The starting design is an antibody Fv set against an addiction module antidote protein of the HigA family, from Yersiniaceae. Its structure, like every structure and binding effect that follows, is computed rather than measured and may be mistaken.

Target sequence: MSVQHPGEVIQAAVEASGLTLRQVGEKVGISHATLSRLINKKAQLTAEAAVKLGGFCNETPLALLSIQNRYDLAQIMGDDAQI

Starting design: VH: EVQLVQSGAEVKKPGASVKVSCKASGYDSTSYFFYWVRQAPGQGLEWIGEIFEADGETNFNEKFKSRATLTVDTSTSTAYLELSSLRSEDTAVYYCARVFVLYYWGQGTLVTVSS VL: DIQMTQSPSSLSASVGDRVTITCKASQNVGNNLAWFQQKPGKAPKGLIRSASSLESGVPSRFSGSGSGTDFTLTISSLQPEDFATYYCQQDDRTRNTFGQGTKVEIK

Predicted complex (target, then binder):
Amino acid sequence: MSVQHPGEVIQAAVEASGLTLRQVGEKVGISHATLSRLINKKAQLTAEAAVKLGGFCNETPLALLSIQNRYDLAQIMGDDAQI
Amino acid sequence: EVQLVQSGAEVKKPGASVKVSCKASGYDSTSYFFYWVRQAPGQGLEWIGEIFEADGETNFNEKFKSRATLTVDTSTSTAYLELSSLRSEDTAVYYCARVFVLYYWGQGTLVTVSS
Amino acid sequence: DIQMTQSPSSLSASVGDRVTITCKASQNVGNNLAWFQQKPGKAPKGLIRSASSLESGVPSRFSGSGSGTDFTLTISSLQPEDFATYYCQQDDRTRNTFGQGTKVEIK
């Protein structure tokens, strides 16, 4: 099973919305710079960001954080990181 | 439509510095990273570092950290790499790339370091 | 730091051959792996991102697979324009690392 960064989920939601990163940022309360870093896998998803992005991504905040946690655990434990 | 145009080839002596520019056009956004990658003759690609256009934050390959300076002029969408204390092994083609998911590459800048 | 090791370093093949190139990461990178093609005197060109997603305009004979630490680029039926050097790349958070490259030459 492929281990995914939450930035891929965020990118898909942005593409589906047809909005620019600045417009999405204004809608969810996150700067476009932070969104760009998340999408490009340059930043970790925080709990605060997960709360702000959940509805936009059609995901619960916990689901988004779980994706981040699985990604982080895979870096340390390898492909056997199950939660 | 996105185009990156790099400055022309340079010939430098050991100990000098070089500054390579990379001008991006075809859009108006600061949501992109500029990456710098070099390739010595007959060798593979080597990542030097990156700069985030929106806030100027940089990350470097540890090998270059003490000698490389990355800057960006957001008003002209132009990124710069300055590499100091040049040595003959720094002879390479230097590429910039502009990255938001997809890579758009410059044409490369040959830097030759010789006596 | 994450190190990317490609195999083989070079190979000779004929038009129509199936070509397989592997890339091993020194630690788990999930699916965060890209493949690039480079021809002499040219900048690299993106082929595949996220381990298996073909970039726009890339012929379907190219495919990528793998996750974690072991990845493969496959060219199902090599064409004359595919003779080039191929690089894998990991690009995650604060580090970006290319493999050493695989040169595909005409037999």
């Amino acid at each position: 099973m492929s281990v995914q960064h939450p930035g891929e989920v965020i990118q898909a939601a942005v593409e589906a919305s047809g909005l620019t990163l600045r417009q999405v940022g204004e809608k969810v309360g996150i700067s476009h710079a932070t969104l760009s870093r998340l999408i490009n896998k340059k930043a970790q998803l925080t709990a605060e960001a997960a709360v702000k992005l959940g509805g936009f991504c059609n995901e619960t905040p916990l689901a988004l954080l779980s994706i981040q946690n699985r990604y982080d655990l895979a870096q340390i434990m390898g492909d056997d990181a199950q939660i | 439509e996105v185009q990156l145009v790099q400055s022309g080839a340079e010939v430098k002596k050991p100990g000098a510095s070089v500054k390579v520019s990379c001008k991006a056009s075809g859009y108006d956004s600061t949501s992109y990273f500029f990456y710098w990658v070099r390739q010595a003759p007959g060798q593979g690609l080597e990542w030097i570092g990156e700069i985030f256009e929106a806030d100027g934050e940089t990350n470097f390959n540890e090998k270059f950290k003490s000698r490389a300076t990355l800057t960006v002029d957001t008003s002209t969408s132009t990124a710069y790499l300055e590499l100091s204390s040049l040595r003959s092994e720094d002879t390479a083609v230097y590429y910039c790339a502009r990255v938001f998911v997809l890579y758009y590459w410059g044409q490369g800048t040959l830097v030759t370091v010789s006596s | 730091d994450i190190q990317m090791t490609q195999s083989p370093s070079s190979l000779s093949a004929s038009v129509g051959d199936r070509v397989t190139i592997t890339c091993k990461a020194s630690q788990n990178v999930g699916n965060n792996l890209a493949w690039f093609q480079q021809k002499p005197g040219k900048a690299p060109k993106g082929l595949i991102r996220s381990a298996s997603s073909l970039e726009s305009g890339v012929p379907s004979r190219f495919s990528g697979s793998g996750s974690g630490t072991d990845f493969t680029l496959t060219i199902s039926s090599l064409q004359p324009e595919d003779f080039a050097t191929y690089y894998c790349q990991q690009d995650d958070r604060t580090r970006n690392t290319f493999g050493q490259g695989t040169k595909v030459e005409i037999k």

Heavy-chain residues carry the prefix H:, light-chain residues L:, and target residues none. Numbering runs sequentially along each chain rather than by an antibody scheme.

The heavy chain lies along the target helix running from His32 to Asn40. H:Phe33, H:Phe52 and H:Phe100 rest against it, while H:Asp55 and H:Glu57 form salt bridges with Arg37. In the loop just beyond, Lys42 is held between the chains by H:Glu50, H:Tyr35 and L:Asp91. The light chain also reaches Lys41, the target's N-terminus, and the stretch from Tyr71 to Asp79.

The first trial, L:N31Q, gives a variant predicted to bind the target about equally well. In CDR-L1, L:Asn31 hydrogen-bonds to Glu8 and pairs backbone to backbone with Val3. Glutamine, one methylene longer, gives up these bonds and leans on Ser2, which suggests that they are dispensable here. The starting design is kept.

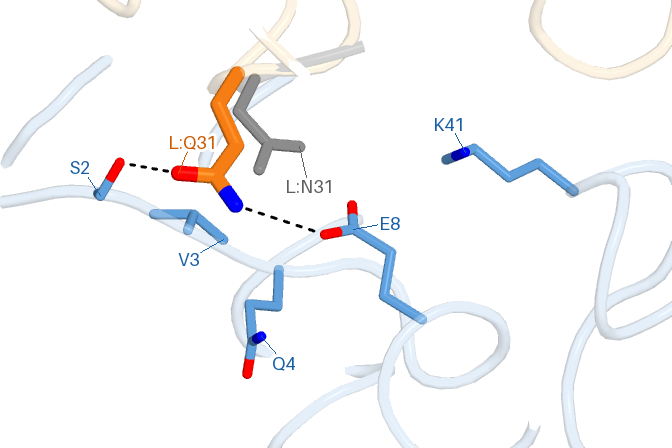
L:N31Q beside Ser2, Val3, Glu8 and Lys41, with the old side chain in gray, the new one in orange and target residues in blue. Throughout, dashed lines are the polar contacts of just the one model drawn; a bond that most other predictions lack is treated as absent in the text.

Carrying L:R93N, the binder is predicted to bind worse than the best design so far. L:Arg93, in CDR-L3, makes hydrogen bonds involving the backbone at Lys41 and Lys42, and lies against Gln44. With asparagine the complex cannot be placed reliably, so the new contacts are unknown. The long arginine side chain may help to seat this loop, and it stays.

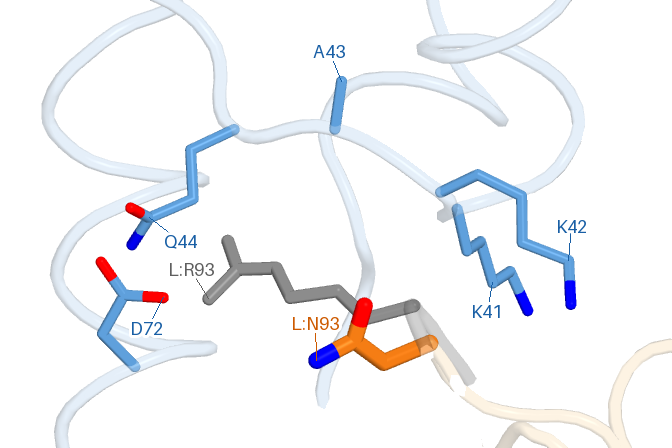
L:R93N with Lys41, Lys42, Gln44 and Asp72.

After L:D91S, the binder is expected to bind far more loosely. L:Asp91, in the same loop, forms a salt bridge with Lys42, which a short, neutral serine cannot do. Again no dependable pose emerges. A reasonable inference is that a lysine held between the two chains needs its charge well compensated, and the aspartate is retained.

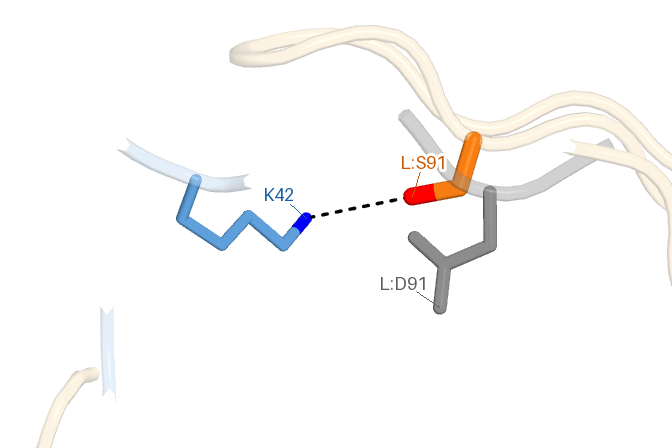
L:D91S with Lys42.

The H:A54Y substitution is predicted to be beneficial. In CDR-H2, H:Ala54 only grazes Ala33, whereas tyrosine lies against both Ala33 and His32. A broad ring can cover helix surface that a methyl group leaves exposed, which probably accounts for the gain. Elsewhere, H:Ser29 picks up a backbone hydrogen bond to Arg22, and L:Ser50 a hydrogen bond to Glu8. This variant becomes the best design so far.

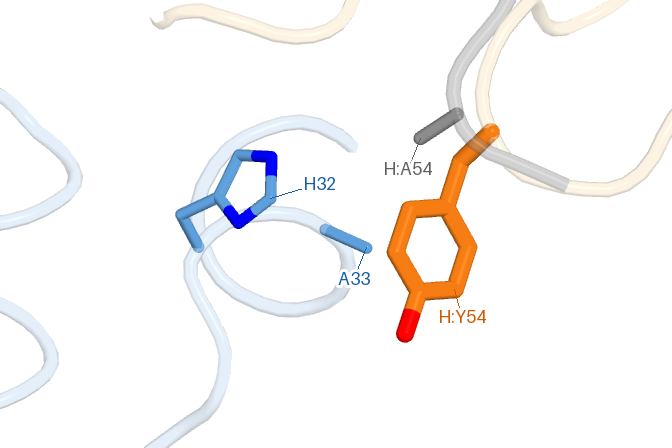
H:A54Y with His32 and Ala33.

The H:Y35Q + H:F52L + L:D92N + L:R93M variant binds the target far worse, by prediction. Beforehand, H:Tyr35 hydrogen-bonds to Lys42, H:Phe52 covers Ala33, Ser36 and Arg37, L:Asp92 hydrogen-bonds to Tyr71, and L:Arg93 lines the Lys41 loop. The variant has no reliable pose. It loses two aromatic rings and two charges at once, so no single substitution can be blamed, and all are discarded.

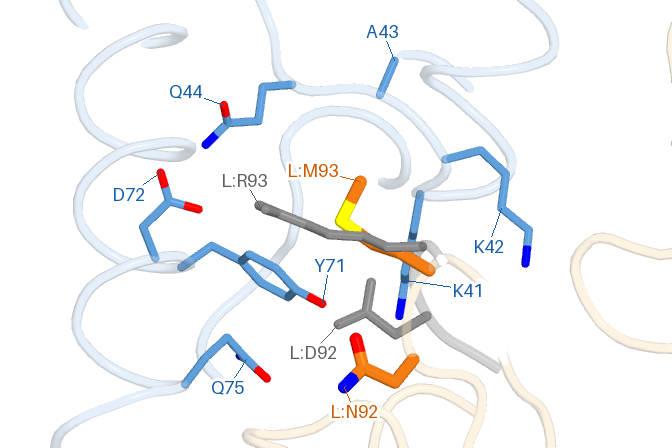
L:R93M and L:D92N with Lys41, Lys42, Gln44, Tyr71 and Gln75.

With H:F100Y, the binder is predicted to bind like the best design so far. The CDR-H3 ring sits against Leu21, Ser36 and Ile39 in either form, and the added hydroxyl hydrogen-bonds to Gln11. Meanwhile, backbone hydrogen bonds from H:Ser29 to Arg22 and from L:Asn28 to Gln75 disappear. The gain and losses may cancel, and phenylalanine stays.

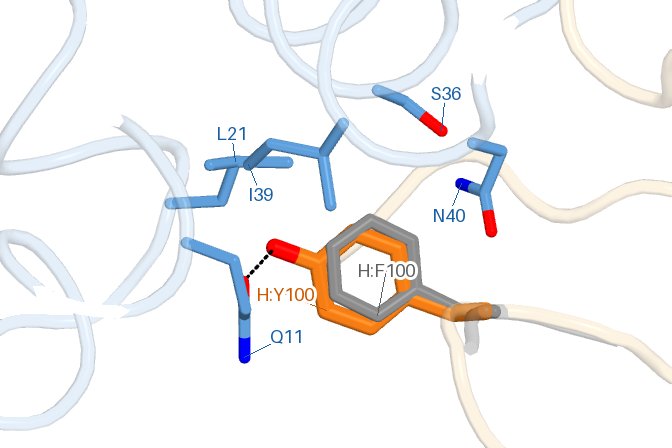
H:F100Y with Gln11, Leu21, Ser36 and Ile39.

After H:S29D, the binder is expected to bind more tightly. H:Ser29, in CDR-H1, touches Arg22 and makes a backbone hydrogen bond to it, yet the aspartate has no persistent target contact. Farther off, H:Glu50 settles against Lys42, and Gln75 exchanges its hydrogen bond with L:Asn28 for one with L:Asp92. The local contacts do not explain the gain, though a small shift in pose might. The substitution is carried forward.

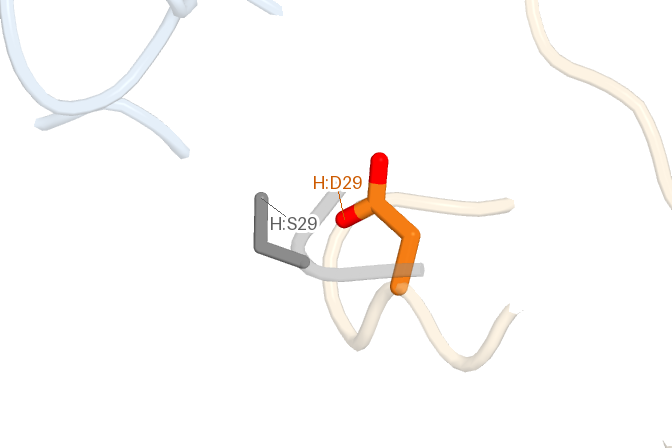
H:S29D, with the previous binder superposed on the new pose and no target residue near enough to draw.

The predicted effect of H:V101M is strongly detrimental. H:Val101, in CDR-H3, rests on Gln11 and makes a backbone hydrogen bond to Asn40. Methionine reaches on to Glu15 and Ile39 but loses the bond, and H:Glu50 no longer lies against Lys42. Touching more of the target is evidently no guarantee of a better fit, and valine is kept.

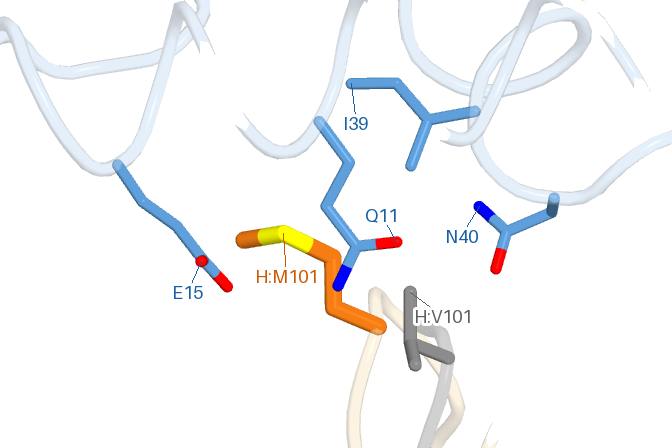
H:V101M with Gln11, Glu15, Ile39 and Asn40.

The H:V101F variant is also predicted to bind the target far worse. Phenylalanine preserves both the Gln11 contact and the Asn40 bond, so loss of that bond cannot explain both results. As with methionine, H:Glu50 loses its close fit against Lys42. Perhaps a larger side chain is hard to accommodate in this pose, though the contacts leave the cause open. Valine again stays.

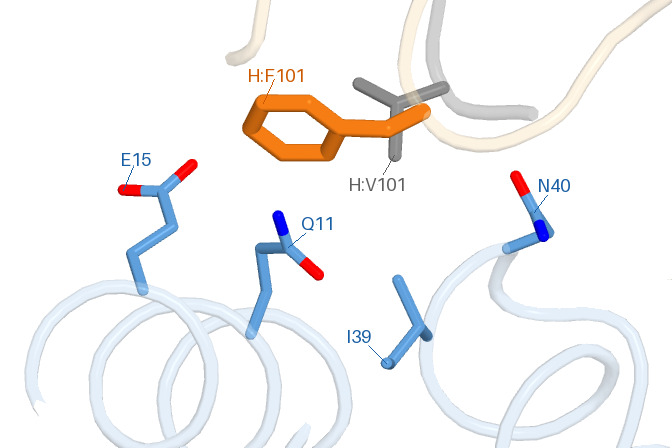
H:V101F with Gln11, Glu15, Ile39 and Asn40.

Carrying H:V101F + L:G30V + L:N32D + L:D92N, the binder is predicted to bind better than the best design so far. H:Phe101 now lies along Gln11, Val14 and Glu15, without valine's bond to Asn40. Where L:Gly30 merely brushes Val3, valine fits against Tyr71, Ala74 and Gln75. L:Asp32 turns a simple contact with Lys41 into a salt bridge and keeps the hydrogen bond to Tyr71, while L:Asn92 retains the bond to Gln75 but not the one to Tyr71. H:Tyr35 and H:Glu50 each give up a contact with Lys42.

Since H:V101F alone is strongly unfavorable in the model, the light-chain substitutions seem either to outweigh it or to allow a pose that suits the ring. Their individual shares are unknown, and the whole set is carried forward.

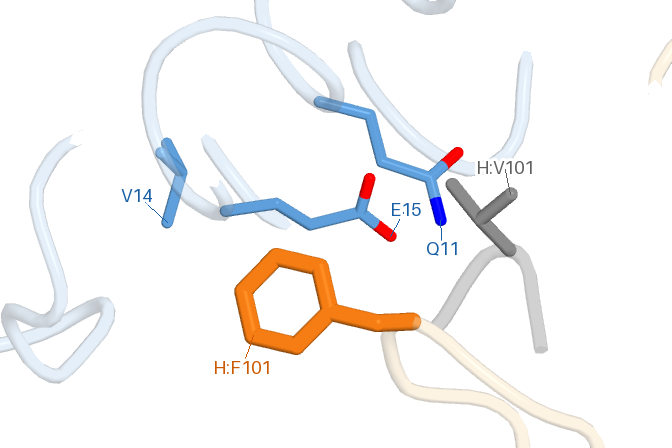
H:V101F with Gln11, Val14 and Glu15, the previous binder superposed on the new pose.

After L:T94G, the binder is expected to bind as before. L:Thr94, in CDR-L3, makes no lasting contact, and glycine only skims Lys42, while the neighboring L:Arg93 comes to rest on Gln75. The threonine side chain appears to contribute little, and the substitution is not adopted.

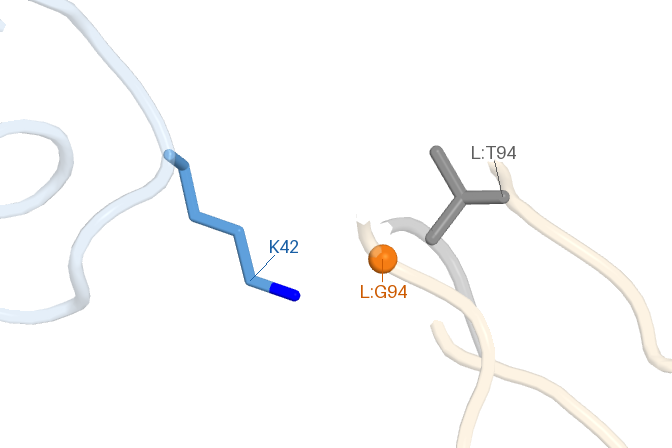
L:T94G with Lys42.

The H:S31K substitution is predicted to be detrimental. Both residues make backbone hydrogen bonds to His32 and Ser36, but serine adds a side-chain bond to His32, where lysine merely lies alongside. A long, positive side chain may be ill suited to a CDR-H1 position so close to a helix that bears Arg37. Serine remains.

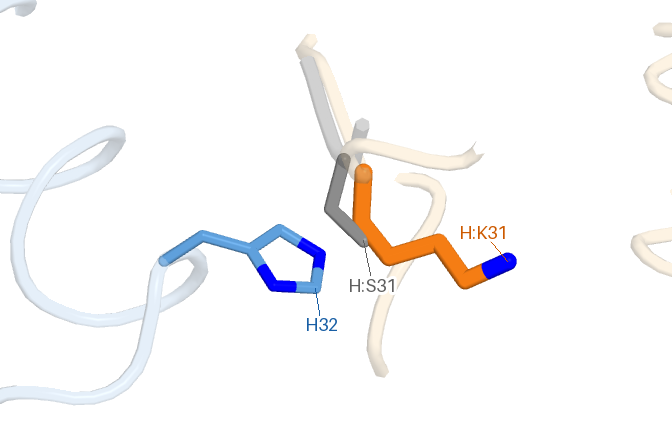
H:S31K with His32.

The L:S53Y variant binds the target worse, according to the prediction. L:Ser53, in CDR-L2, has only a glancing contact with Glu8, and tyrosine an equally faint one with Glu15. Unlike H:Tyr54, this ring finds no surface to cover. The contacts do not explain an actual loss, but the variant is set aside.

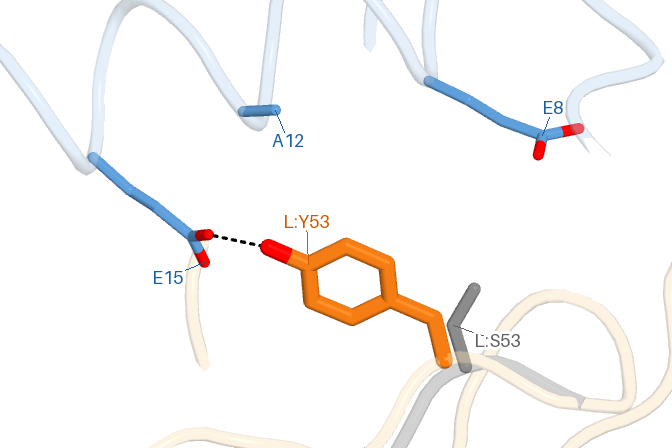
L:S53Y with Glu8, Ala12 and Glu15.

With H:Y32S + H:F33Y + H:F34V + L:T94G, the binder is predicted to bind better than the best design so far. H:Tyr33 covers Arg37, Asn40 and Lys42 just as phenylalanine does. H:Ser32 gives up tyrosine's faint touch on Ser36, and position H:34 has no regular target contact in either form. L:Gly94 again skims Lys42, with L:Arg93 against Gln75. H:Ser31 loses its side-chain bond to His32, and H:Glu57 its salt bridge with Arg37.

These contacts offer no clear reason for the gain. Because L:T94G alone makes little difference, the CDR-H1 substitutions are probably involved, perhaps by reshaping the loop, but none can be singled out. All four substitutions are carried forward.

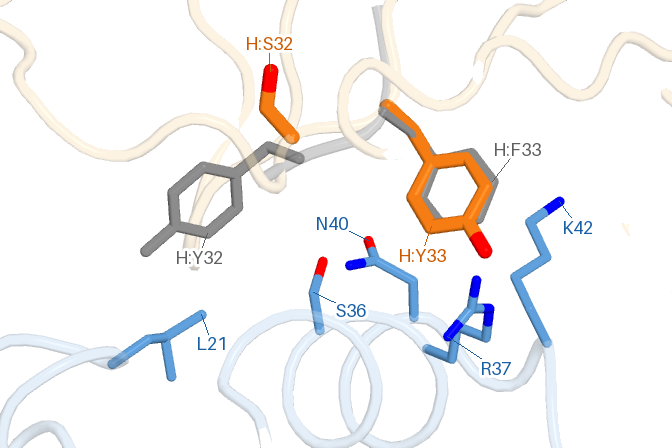
H:F33Y and H:Y32S with Leu21, Ser36, Arg37, Asn40 and Lys42.

After L:E55L, the binder is expected to bind as before. Neither glutamate nor leucine at this CDR-L2 position stays in touch with the target. L:Arg49 gains hydrogen bonds to Gln11 and the backbone of Ile39, but with no net predicted benefit, and glutamate is kept.

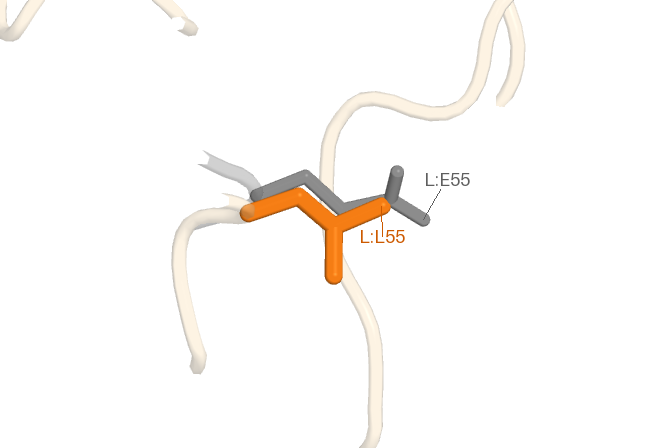
L:E55L, with no target residue near enough to draw.

The best design overall therefore carries H:S29D + H:Y32S + H:F33Y + H:F34V + H:A54Y + H:V101F + L:G30V + L:N32D + L:D92N + L:T94G. Its interface is modelled with confidence, and it is predicted to bind far better than the starting design.

Final design: VH: EVQLVQSGAEVKKPGASVKVSCKASGYDDTSSYVYWVRQAPGQGLEWIGEIFEYDGETNFNEKFKSRATLTVDTSTSTAYLELSSLRSEDTAVYYCARVFFLYYWGQGTLVTVSS VL: DIQMTQSPSSLSASVGDRVTITCKASQNVVNDLAWFQQKPGKAPKGLIRSASSLESGVPSRFSGSGSGTDFTLTISSLQPEDFATYYCQQDNRGRNTFGQGTKVEIK

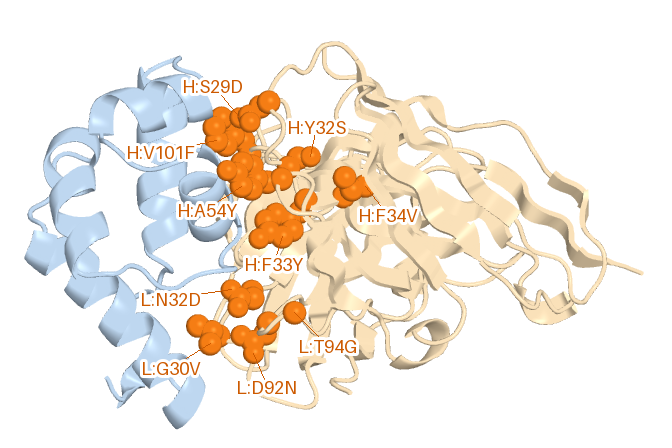
The final complex, with the target in pale blue, the binder in pale orange and the side chains that differ from the start as orange spheres.

Against this target, the predictions favor aromatic cover for the helix beginning at His32, from H:33, H:52 and H:54, and acidic partners for its basic residues: H:Asp55 for Arg37, H:Glu50 for Lys42 and L:Asp32 for Lys41. Either phenylalanine or tyrosine serves at H:100, beside Leu21. Phenylalanine at H:101, lying along Gln11 to Glu15, is favored only in company with the light-chain set that includes L:Val30 and L:Asn92, both facing Gln75.

The predictions also favor keeping a small serine at H:31, aspartate at L:91 and arginine at L:93, even though L:Asp91 shows no salt bridge in the final model. They disfavor enlarging H:101 on its own, placing lysine at H:31, and adding a ring at L:53, where it finds almost nothing to rest on.